# Shaping a minibinder for a PadR family regulator

The target, a PadR family transcriptional regulator from a Candidatus Acetothermia bacterium: MIGRGFLRYWVLRLLSEGPRTGYALAKELEERLGWRPSPGSLYPLLGSLAEQGLVEQSGEKPPRWRLTEKGAEALSALEKGKDEWKIVANVFAQAPKNIPNFSEFLRLFAQALASGKTGELASLLARVNAELAGILGGEGCGGRNR

The starting binder, 70 residues long: SSSSRARRKRELLEEWERDFRAFAEDLWLYAKFFGPGGDGDDEEMRRPMEERLRRQFRRLERILEEIARV

This is the structural model for those sequences.
């Protein structure tokens, strides 16, 4: 059974960029992932996706596979939450540059964990959480830090 | 020199940004497809992804250590 796996996702994603032969798909998967699927894995998956109406092939030789409208909708559903994740990831990617002492904070926090300071860290995090909520306005008007 | 240290720090921050974004994308994919309830037909791809994530994490750790030395 060809499930809703990682290979399925990448096939749909590559076909969203344009039609491909099965050979081109295997080559591009290797370039992106460092691993080339065997023909015994890839072509049954393509057949299963075609049965589901997610992809279709041309009558050419060799056939070119393309994403259907239904396939594009399936890919969009699989990527739900990816854009929100990218926004958060970009914040952390830039944090050492944009927030003074962020890299030093990460180092010190890791050292404190390794030395078993869990009670002291829990107390610190409770205070940090309260201050972050205040910065974010998550408590609304008034009443915070009581 | 101070200009040499400033250039080195900027280079490390650029490495962090690039490598963290790559790590974050691979982490999202890993959590999506290999987390609890994952499909067994993806198992041959799980280990290569875990090894890639491990290498990326070690590289990110080294970048933070180098920033601290500047």
């Amino acid at each position: 059974m060809i499930g809703r796996g990682f290979l399925r996702y990448w096939v749909l994603r590559l076909l969203s960029e344009g039609p491909r032969t099965g050979y081109a798909l295997a080559k591009e998967l290797e370039e992106r992932l460092g691993w080339r699927p065997s023909p015994g894995s890839l072509y049954p998956l393509l057949g299963s996706l075609a049965e589901q109406g997610l992809v279709e092939q041309s009558g050419e030789k060799p056939p070119r596979w393309r994403l259907t409208e239904k396939g594009a909708e399936a890919l969009s559903a699989l990527e739900k939450g990816k854009d929100e994740w990218k926004i958060v990831a970009n914040v952390f990617a830039q944090a050492p540059k944009n927030i003074p002492n962020f890299s030093e904070f990460l180092r010190l926090f890791a050292q404190a964990l390794a030395s078993g300071k869990t009670g002291e860290l829990a107390s610190l995090l409770a205070r940090v959480n309260a201050e972050l909520a205040g910065i974010l306005g998550g408590e609304g008007c008034g009443g915070r830090n009581r | 020199s101070s200009s040499s240290r400033a250039r080195r720090k900027r280079e490390l921050l650029e490495e962090w940004e690039r490598d963290f974004r790559a790590f974050a994308e691979d982490l999202w994919l890993y959590a999506k497809f290999f987390g609890p309830g994952g499909d067994g037909d993806d198992e041959e791809m799980r280990r290569p992804m875990e090894e890639r994530l491990r290498r990326q994490f070690r590289r990110l750790e080294r970048i933070l250590e180098e920033i601290a030395r500047v």

The binder's first helix runs from target Pro96 and Ala93, past target Trp85, to an aromatic patch of target Phe6, Tyr9 and Trp10. A loop passes the target's N-terminal segment, and the second helix returns by target Trp35 and Leu33.

All structures here are predicted, and each change's effect is inferred from computation rather than measured. Each candidate makes several substitutions in the incumbent, the best binder so far, so none is tested alone.

## Around target Trp85 and Phe6

Are L13V, W28I and D42T likely to make the binder stickier toward the target? No, it is predicted to be far less sticky, with no reliable placement. In the incumbent, Leu13 rests on target Pro96 and Lys97, Trp28 on target Glu79, Lys82 and Trp85, and Asp42 hydrogen-bonds to the target's Phe6 backbone. The smaller hydrophobic side chains may cover too little surface.

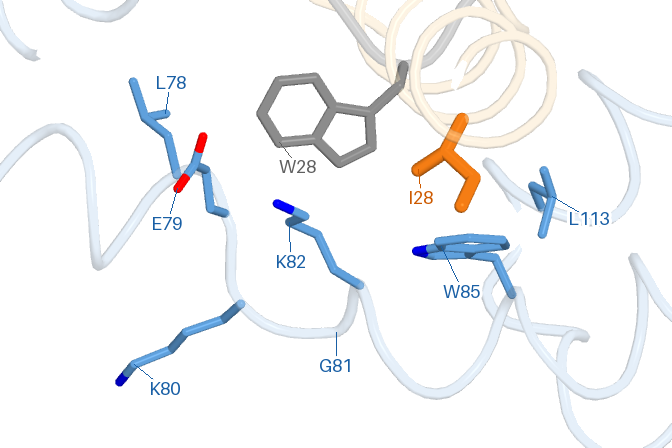
W28I beside target Glu79, Lys82 and Trp85, with the old side chain gray, the new one orange and target residues blue. The close-ups each come from a single predicted structure, whose polar contacts are dashed; the description keeps to bonds found in a majority of the models.

Would W28F, F33Y, M45V and M49I compromise the binder's hold? Yes, severely, in a prediction that leaves its position uncertain. Binder Phe33, Met45 and Met49 ordinarily gather around target Phe6. Branched replacements may fit there less easily than flexible methionines, while the ring at binder position 28 also shrinks.

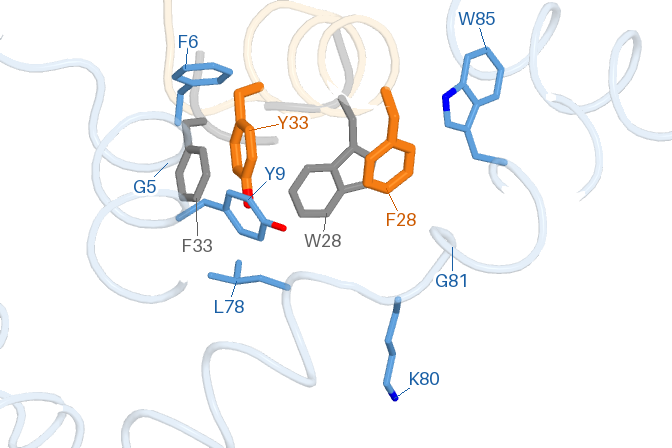
W28F and F33Y near target Phe6, Tyr9 and Trp85.

How would you describe the impact of F34H, D39E and D42E on binding? Strongly negative, the prediction suggests, and no convincing complex emerges. The incumbent's Phe34 and Asp42 both meet target Phe6, whereas its Asp39 only grazes target Arg4. A more polar ring or a longer acid could disturb that fit.

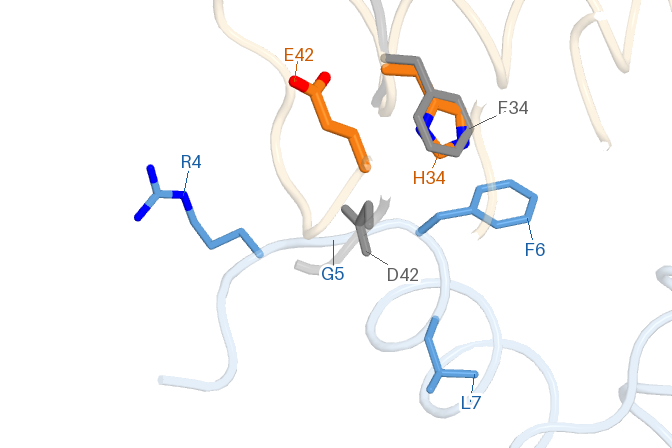
D42E and F34H, overlaid on the incumbent's pose, near target Arg4, Gly5 and Phe6.

Should L27A, F33A, R52E and L64T make a stickier binder? No, expect a much less sticky one, without a dependable pose. Three substitutions trim side chains that lean on target Trp85, Phe6 and Leu106, respectively. R52E removes a hydrogen-bond donor to the target's Leu33 backbone, a role glutamate cannot fill.

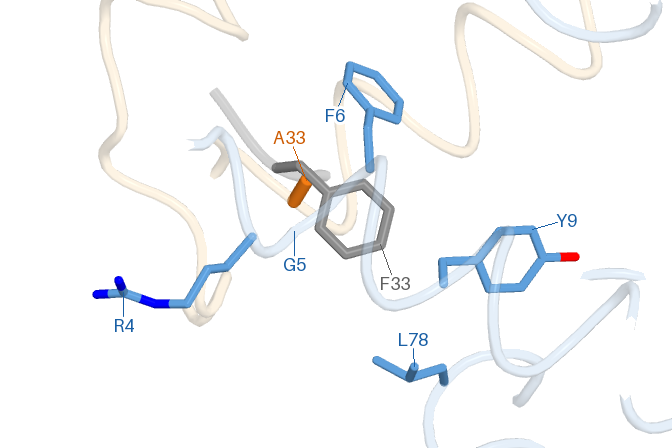
F33A beside target Gly5, Phe6 and Tyr9.

Would F33A, D41E and D42L loosen the binder's grip? Yes, the predicted loss is large, and the binding arrangement is unresolved. Alanine again removes the ring lying against target Gly5, Phe6 and Tyr9, and leucine's side chain cannot hydrogen-bond to the target's Phe6 backbone. Binder Asp41 has little contact to lose.

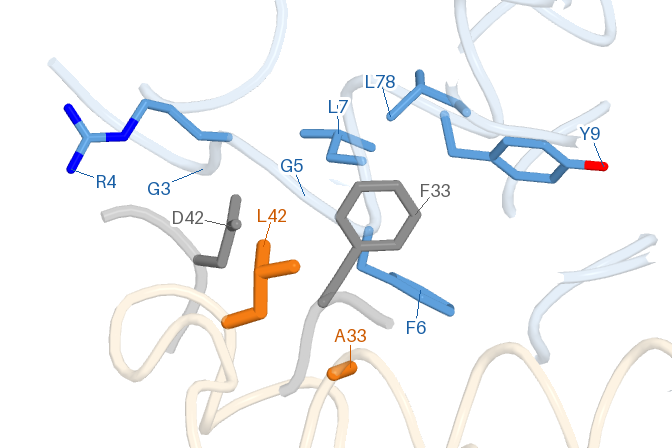
F33A and D42L near target Gly5, Phe6 and Tyr9.

What impact do A22V, F33Y, G40D and P48H have on binding? A strongly positive one is predicted, and this candidate becomes the incumbent. Binder positions 40 and 48 previously made no lasting contact. Now Asp40 lies against target Gly3 and Arg4 and hydrogen-bonds to the backbone of target Gly5 and Phe6; carboxylates suit exposed backbone NH groups. Binder His48 hydrogen-bonds to the target's Leu33 backbone and rests on target Gly34 and Trp35.

Binder Asp42 also gains a salt bridge with target Arg4. These additions plausibly outweigh lost contacts with target Leu7 and Leu106. Binder Tyr33 keeps phenylalanine's partners, and Val22 stays off the interface.

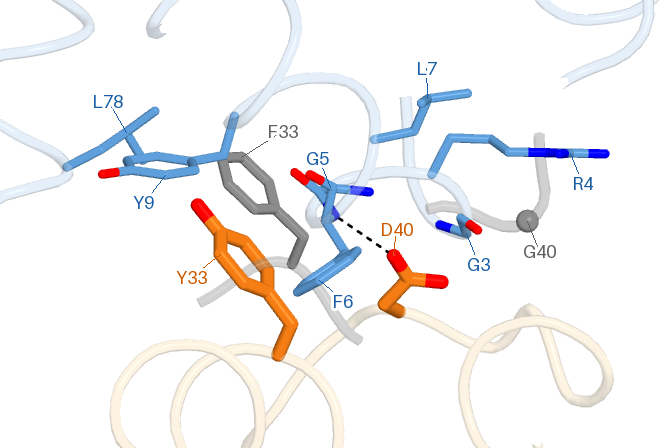
F33Y and G40D with target Gly3, Arg4, Gly5, Phe6 and Tyr9.

## Along the first helix

Are F20Y, A24S, A31E and F34N likely to add stickiness? No, predicted binding falls sharply. Binder Tyr20 lacks phenylalanine's contact with target Phe102, and Asn34 lets go of target Phe6, although Ser24 still meets target Trp85. The binder shifts, and new contacts with target Leu78 and Lys80 apparently cannot compensate as its Asp40 loses its hydrogen bonds.

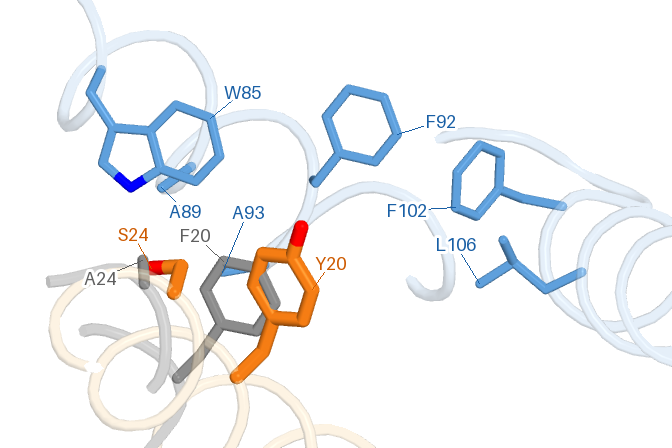
F20Y and A24S near target Trp85, Phe92 and Phe102.

Would E14D, W16Y and E17A compromise the hold? Unlikely; the modelled hold stays about the same, and the incumbent remains. Binder Tyr16 keeps tryptophan's contacts with target Ala93 and Pro96 but loses target Phe102 and the hydrogen bond to the target's Phe92 backbone. A smaller aromatic ring seems sufficient. Binder Ala17 still touches target Ala93, and position 14 remains uninvolved.

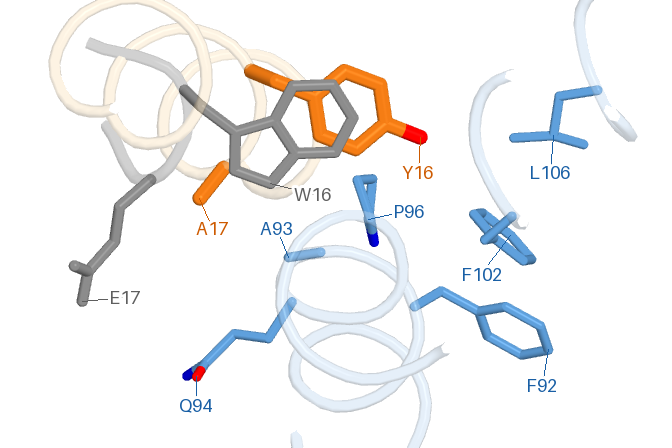
W16Y and E17A beside target Phe92, Ala93 and Pro96.

How would you rate the impact of F20I, L29R, K32A and E61V? Very negative, by prediction. Binder Ile20 retains only target Ala93, Arg29 trades target Phe6 for a hydrogen bond to the target's Leu78 backbone, and Ala32 gives up lysine's bond to that residue. Lost hydrophobic packing probably outweighs binder Val61's new contact with target Ala110.

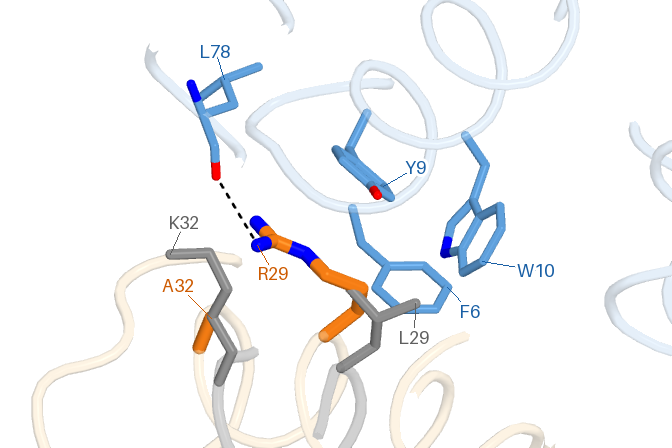
L29R and K32A near target Phe6, Tyr9, Trp10 and Leu78.

## The loop and its flanks

Is the binder likely to be stickier with D39N, D40E, E44Q and R52Q? No, it is computed to be far less sticky. Binder Glu40 keeps the hydrogen bond to target Phe6 but not Gly5, suggesting that the acid's length matters. Binder Gln52 loses arginine's bonds to the backbone of target Arg32 and Leu33. The salt bridge to target Arg4 also disappears, while binder positions 39 and 44 lose only glancing contacts.

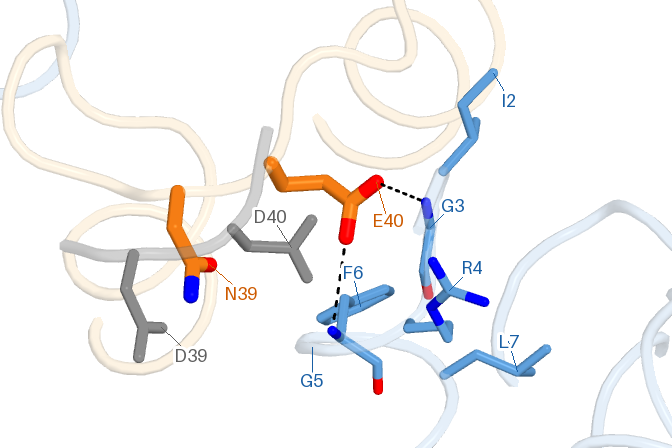
D40E and D39N beside target Gly3, Arg4, Gly5 and Phe6.

Would Y33G, D40E and L53V weaken the hold? Yes, greatly, according to the prediction. Glycine removes the binder's ring from target Gly5, Phe6 and Tyr9, and may destabilize the helix. The pose moves, binder Glu40 disengages, and binder Glu25 loses its salt bridge to target Arg13. Binder position 53 has no regular target partner either way.

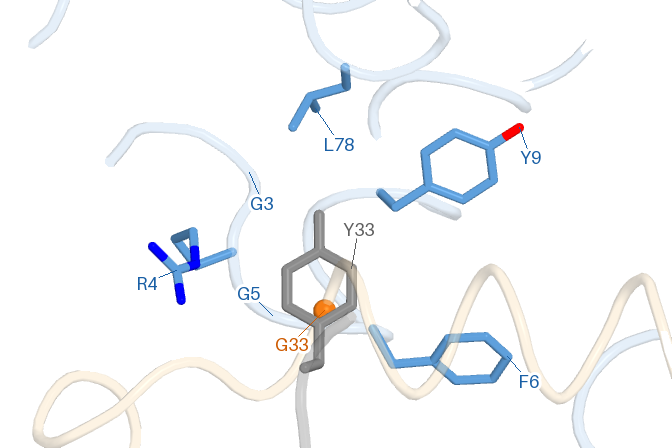
Y33G near target Gly5, Phe6 and Tyr9.

## The helical faces and the loop between them

How would you describe the impact of R21L, E25D and M45L? Positive, in the prediction, and all three pass into a new incumbent. Binder Leu21 exchanges arginine's hydrogen bond to target Asn90 for packing across target Ala89, Asn90 and Ala93, an alanine-rich surface that may prefer a nonpolar partner. Binder Asp25 preserves the salt bridges to target Arg13 and Lys82, and Leu45 keeps methionine's contacts with target Phe6 and Trp35.

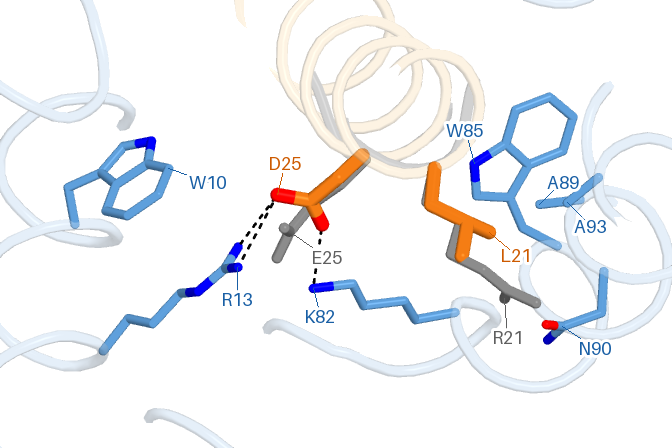
E25D and R21L with target Arg13, Lys82, Ala89, Asn90 and Ala93.

Are D26E, L27V and Y33E likely to make the binder stickier? No, much weaker binding is expected, and the candidate cannot be placed with confidence. Valine shortens a side chain that reaches target Trp85 and Leu113, while glutamate puts a charge where a ring meets target Phe6 and Tyr9. Binder Asp26 merely brushes target Leu33, so it seems a less likely cause.

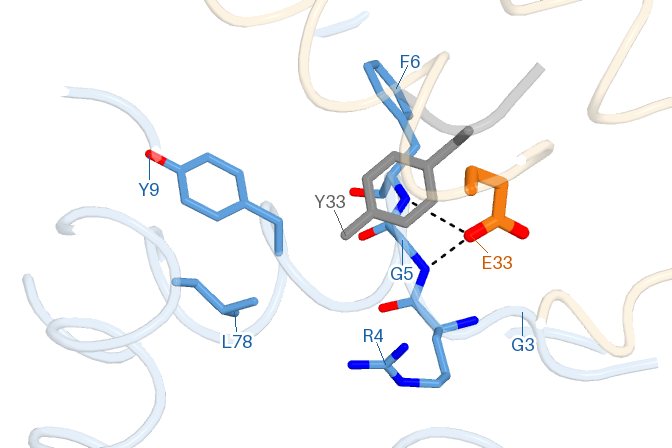
Y33E beside target Gly5, Phe6 and Tyr9.

Would W16Y, A31R and E61L compromise the grip? Probably not; predicted binding is about level, so the incumbent stays. Binder Tyr16 again holds target Ala93 and Pro96 while releasing target Phe92 and Phe102. Binder Arg31 only skims target Trp85, and Leu61 finds no lasting partner.

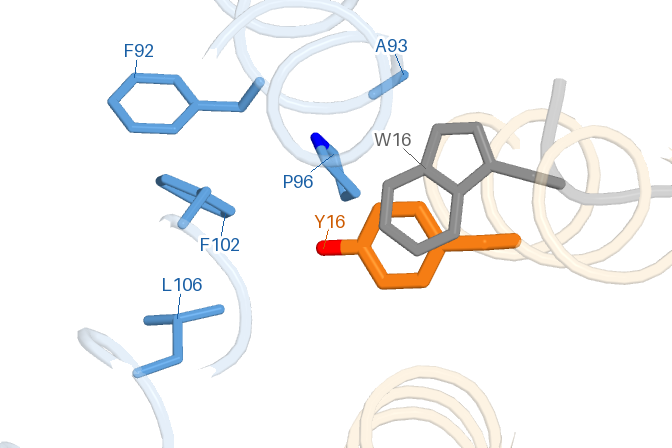
W16Y near target Phe92, Ala93, Pro96 and Phe102.

What is the likely impact of W16L, D40Y and R52E? Heavily negative in the prediction, which yields no trustworthy pose. All three original side chains hydrogen-bond to target backbone: binder Trp16 at Phe92, binder Asp40 at Gly5 and Phe6, and binder Arg52 at Arg32 and Leu33. Changing their chemistry together may release several separate anchors.

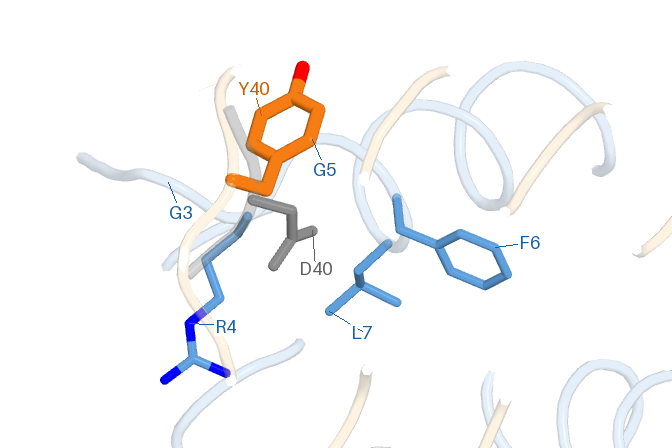
D40Y, superimposed on the incumbent's pose, beside target Arg4, Gly5 and Phe6.

Should F20Y, P36E and L45Y increase stickiness? No, a large drop is predicted. Binder Tyr20 again misses target Phe102, hinting that a hydroxyl suits this nonpolar spot poorly. Binder Tyr45 keeps target Phe6 and Trp35, and Glu36 stays clear of the target, but the binder's loop loses contacts with target Gly3 and Arg4.

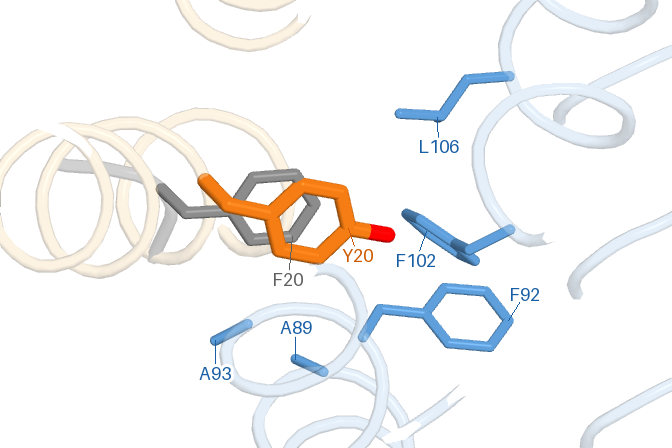
F20Y among target Ala89, Phe92, Ala93 and Phe102.

Would F20E, L21N, L29V and H48S undermine the hold? Yes, the modelled hold is far weaker. The binder repositions: its Glu20 abandons target Ala89, Phe92 and Phe102 and bonds to the target's Asn90 backbone, while its Asn21 swaps packing for a hydrogen bond to target Lys86. These polar links seem poor replacements for buried hydrophobic surface. Binder Ser48 loses histidine's contacts, though Val29 keeps leucine's.

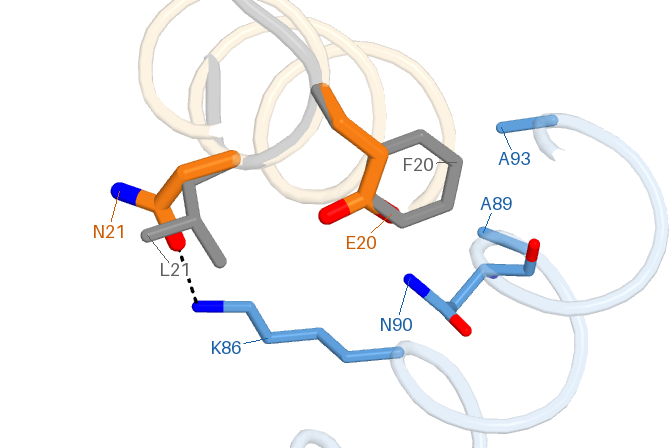
F20E and L21N near target Lys86, Asn90 and Ala93, with the incumbent overlaid on the new pose.

How would you judge the impact of L13P, A24G and D39H? Negative, the prediction says. Binder Pro13 loses target Pro96, and Gly24 keeps its backbone hydrogen bond to target Trp85 but no longer nestles against it. Proline and glycine both disfavor helices, which may explain why binder Glu17 and Leu21 also leave target Ala93. Binder position 39 remains marginal.

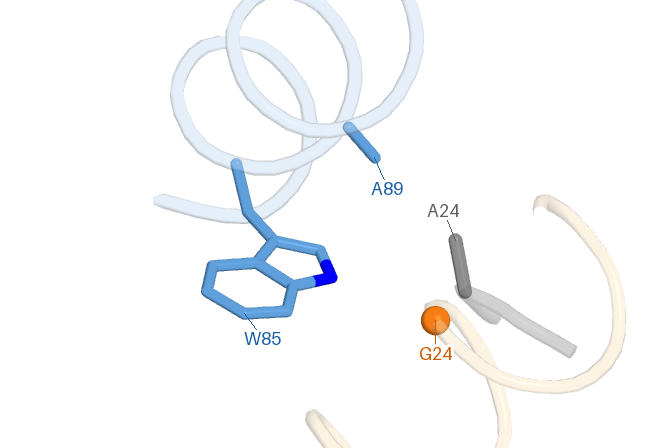
A24G beside target Trp85 and Ala89.

Are D26E, D41N and E61V likely to make the binder stickier? No, predicted binding is essentially unchanged, and the incumbent is kept. Binder Asn41 adds some packing on target Gly3 and retains the hydrogen bond to it, which joins two backbones and so needs no particular side chain. Binder Glu26 stays peripheral, and Val61 makes no consistent contact.

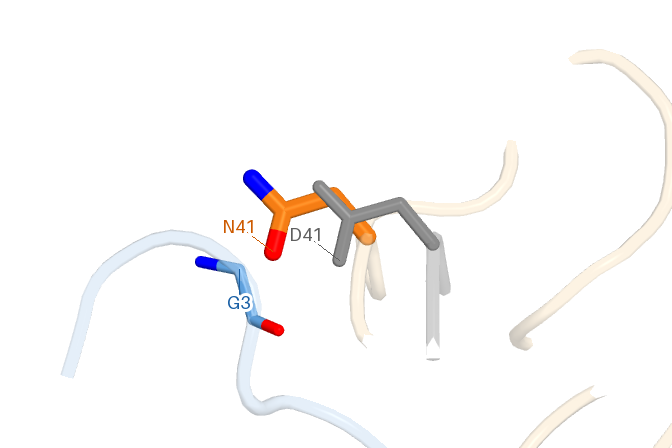
D41N next to target Gly3.

## The whole interface

The best design carries A22V, F33Y, G40D and P48H, followed by R21L, E25D and M45L. It is predicted to bind far better than the start, with a confidently modelled interface.

Its sequence: SSSSRARRKRELLEEWERDFLVFADDLWLYAKYFGPGGDDDDEELRRHMEERLRRQFRRLERILEEIARV

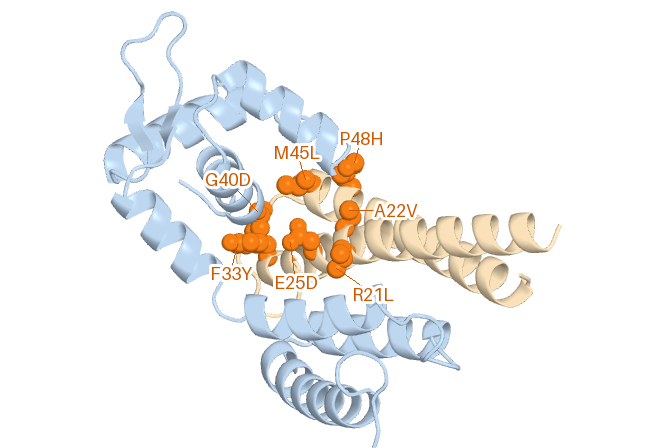
The final complex, with the target pale blue, the binder pale orange and side chains that differ from the start as orange spheres.

The predictions favor a hydrophobic face on the binder's first helix: Phe20 reaching target Phe92 and Phe102, Leu21 over target Ala89 and Ala93, and Ala24, Leu27 and Trp28 around target Trp85. Binder Leu29 and aromatic rings at 33 and 34 cover the target's Phe6 patch. Binder position 16 appears to accept tryptophan or tyrosine, and either acid at 25 can pair with target Arg13 and Lys82.

Beyond that helix, they favor side chains that hydrogen-bond to target backbone: a short acid at binder position 40, histidine at 48 and arginine at 52. Binder Asp42 complements target Arg4, and binder Leu45 spans target Phe6 and Trp35.

Because substitutions come in groups, these individual preferences are inferences. Taken together, the predictions argue against adding polarity at binder position 20, removing the ring at 33, shrinking Trp28, enlarging Asp40, stripping the positive charge from Arg52, or placing proline or glycine in the first helix's contact face.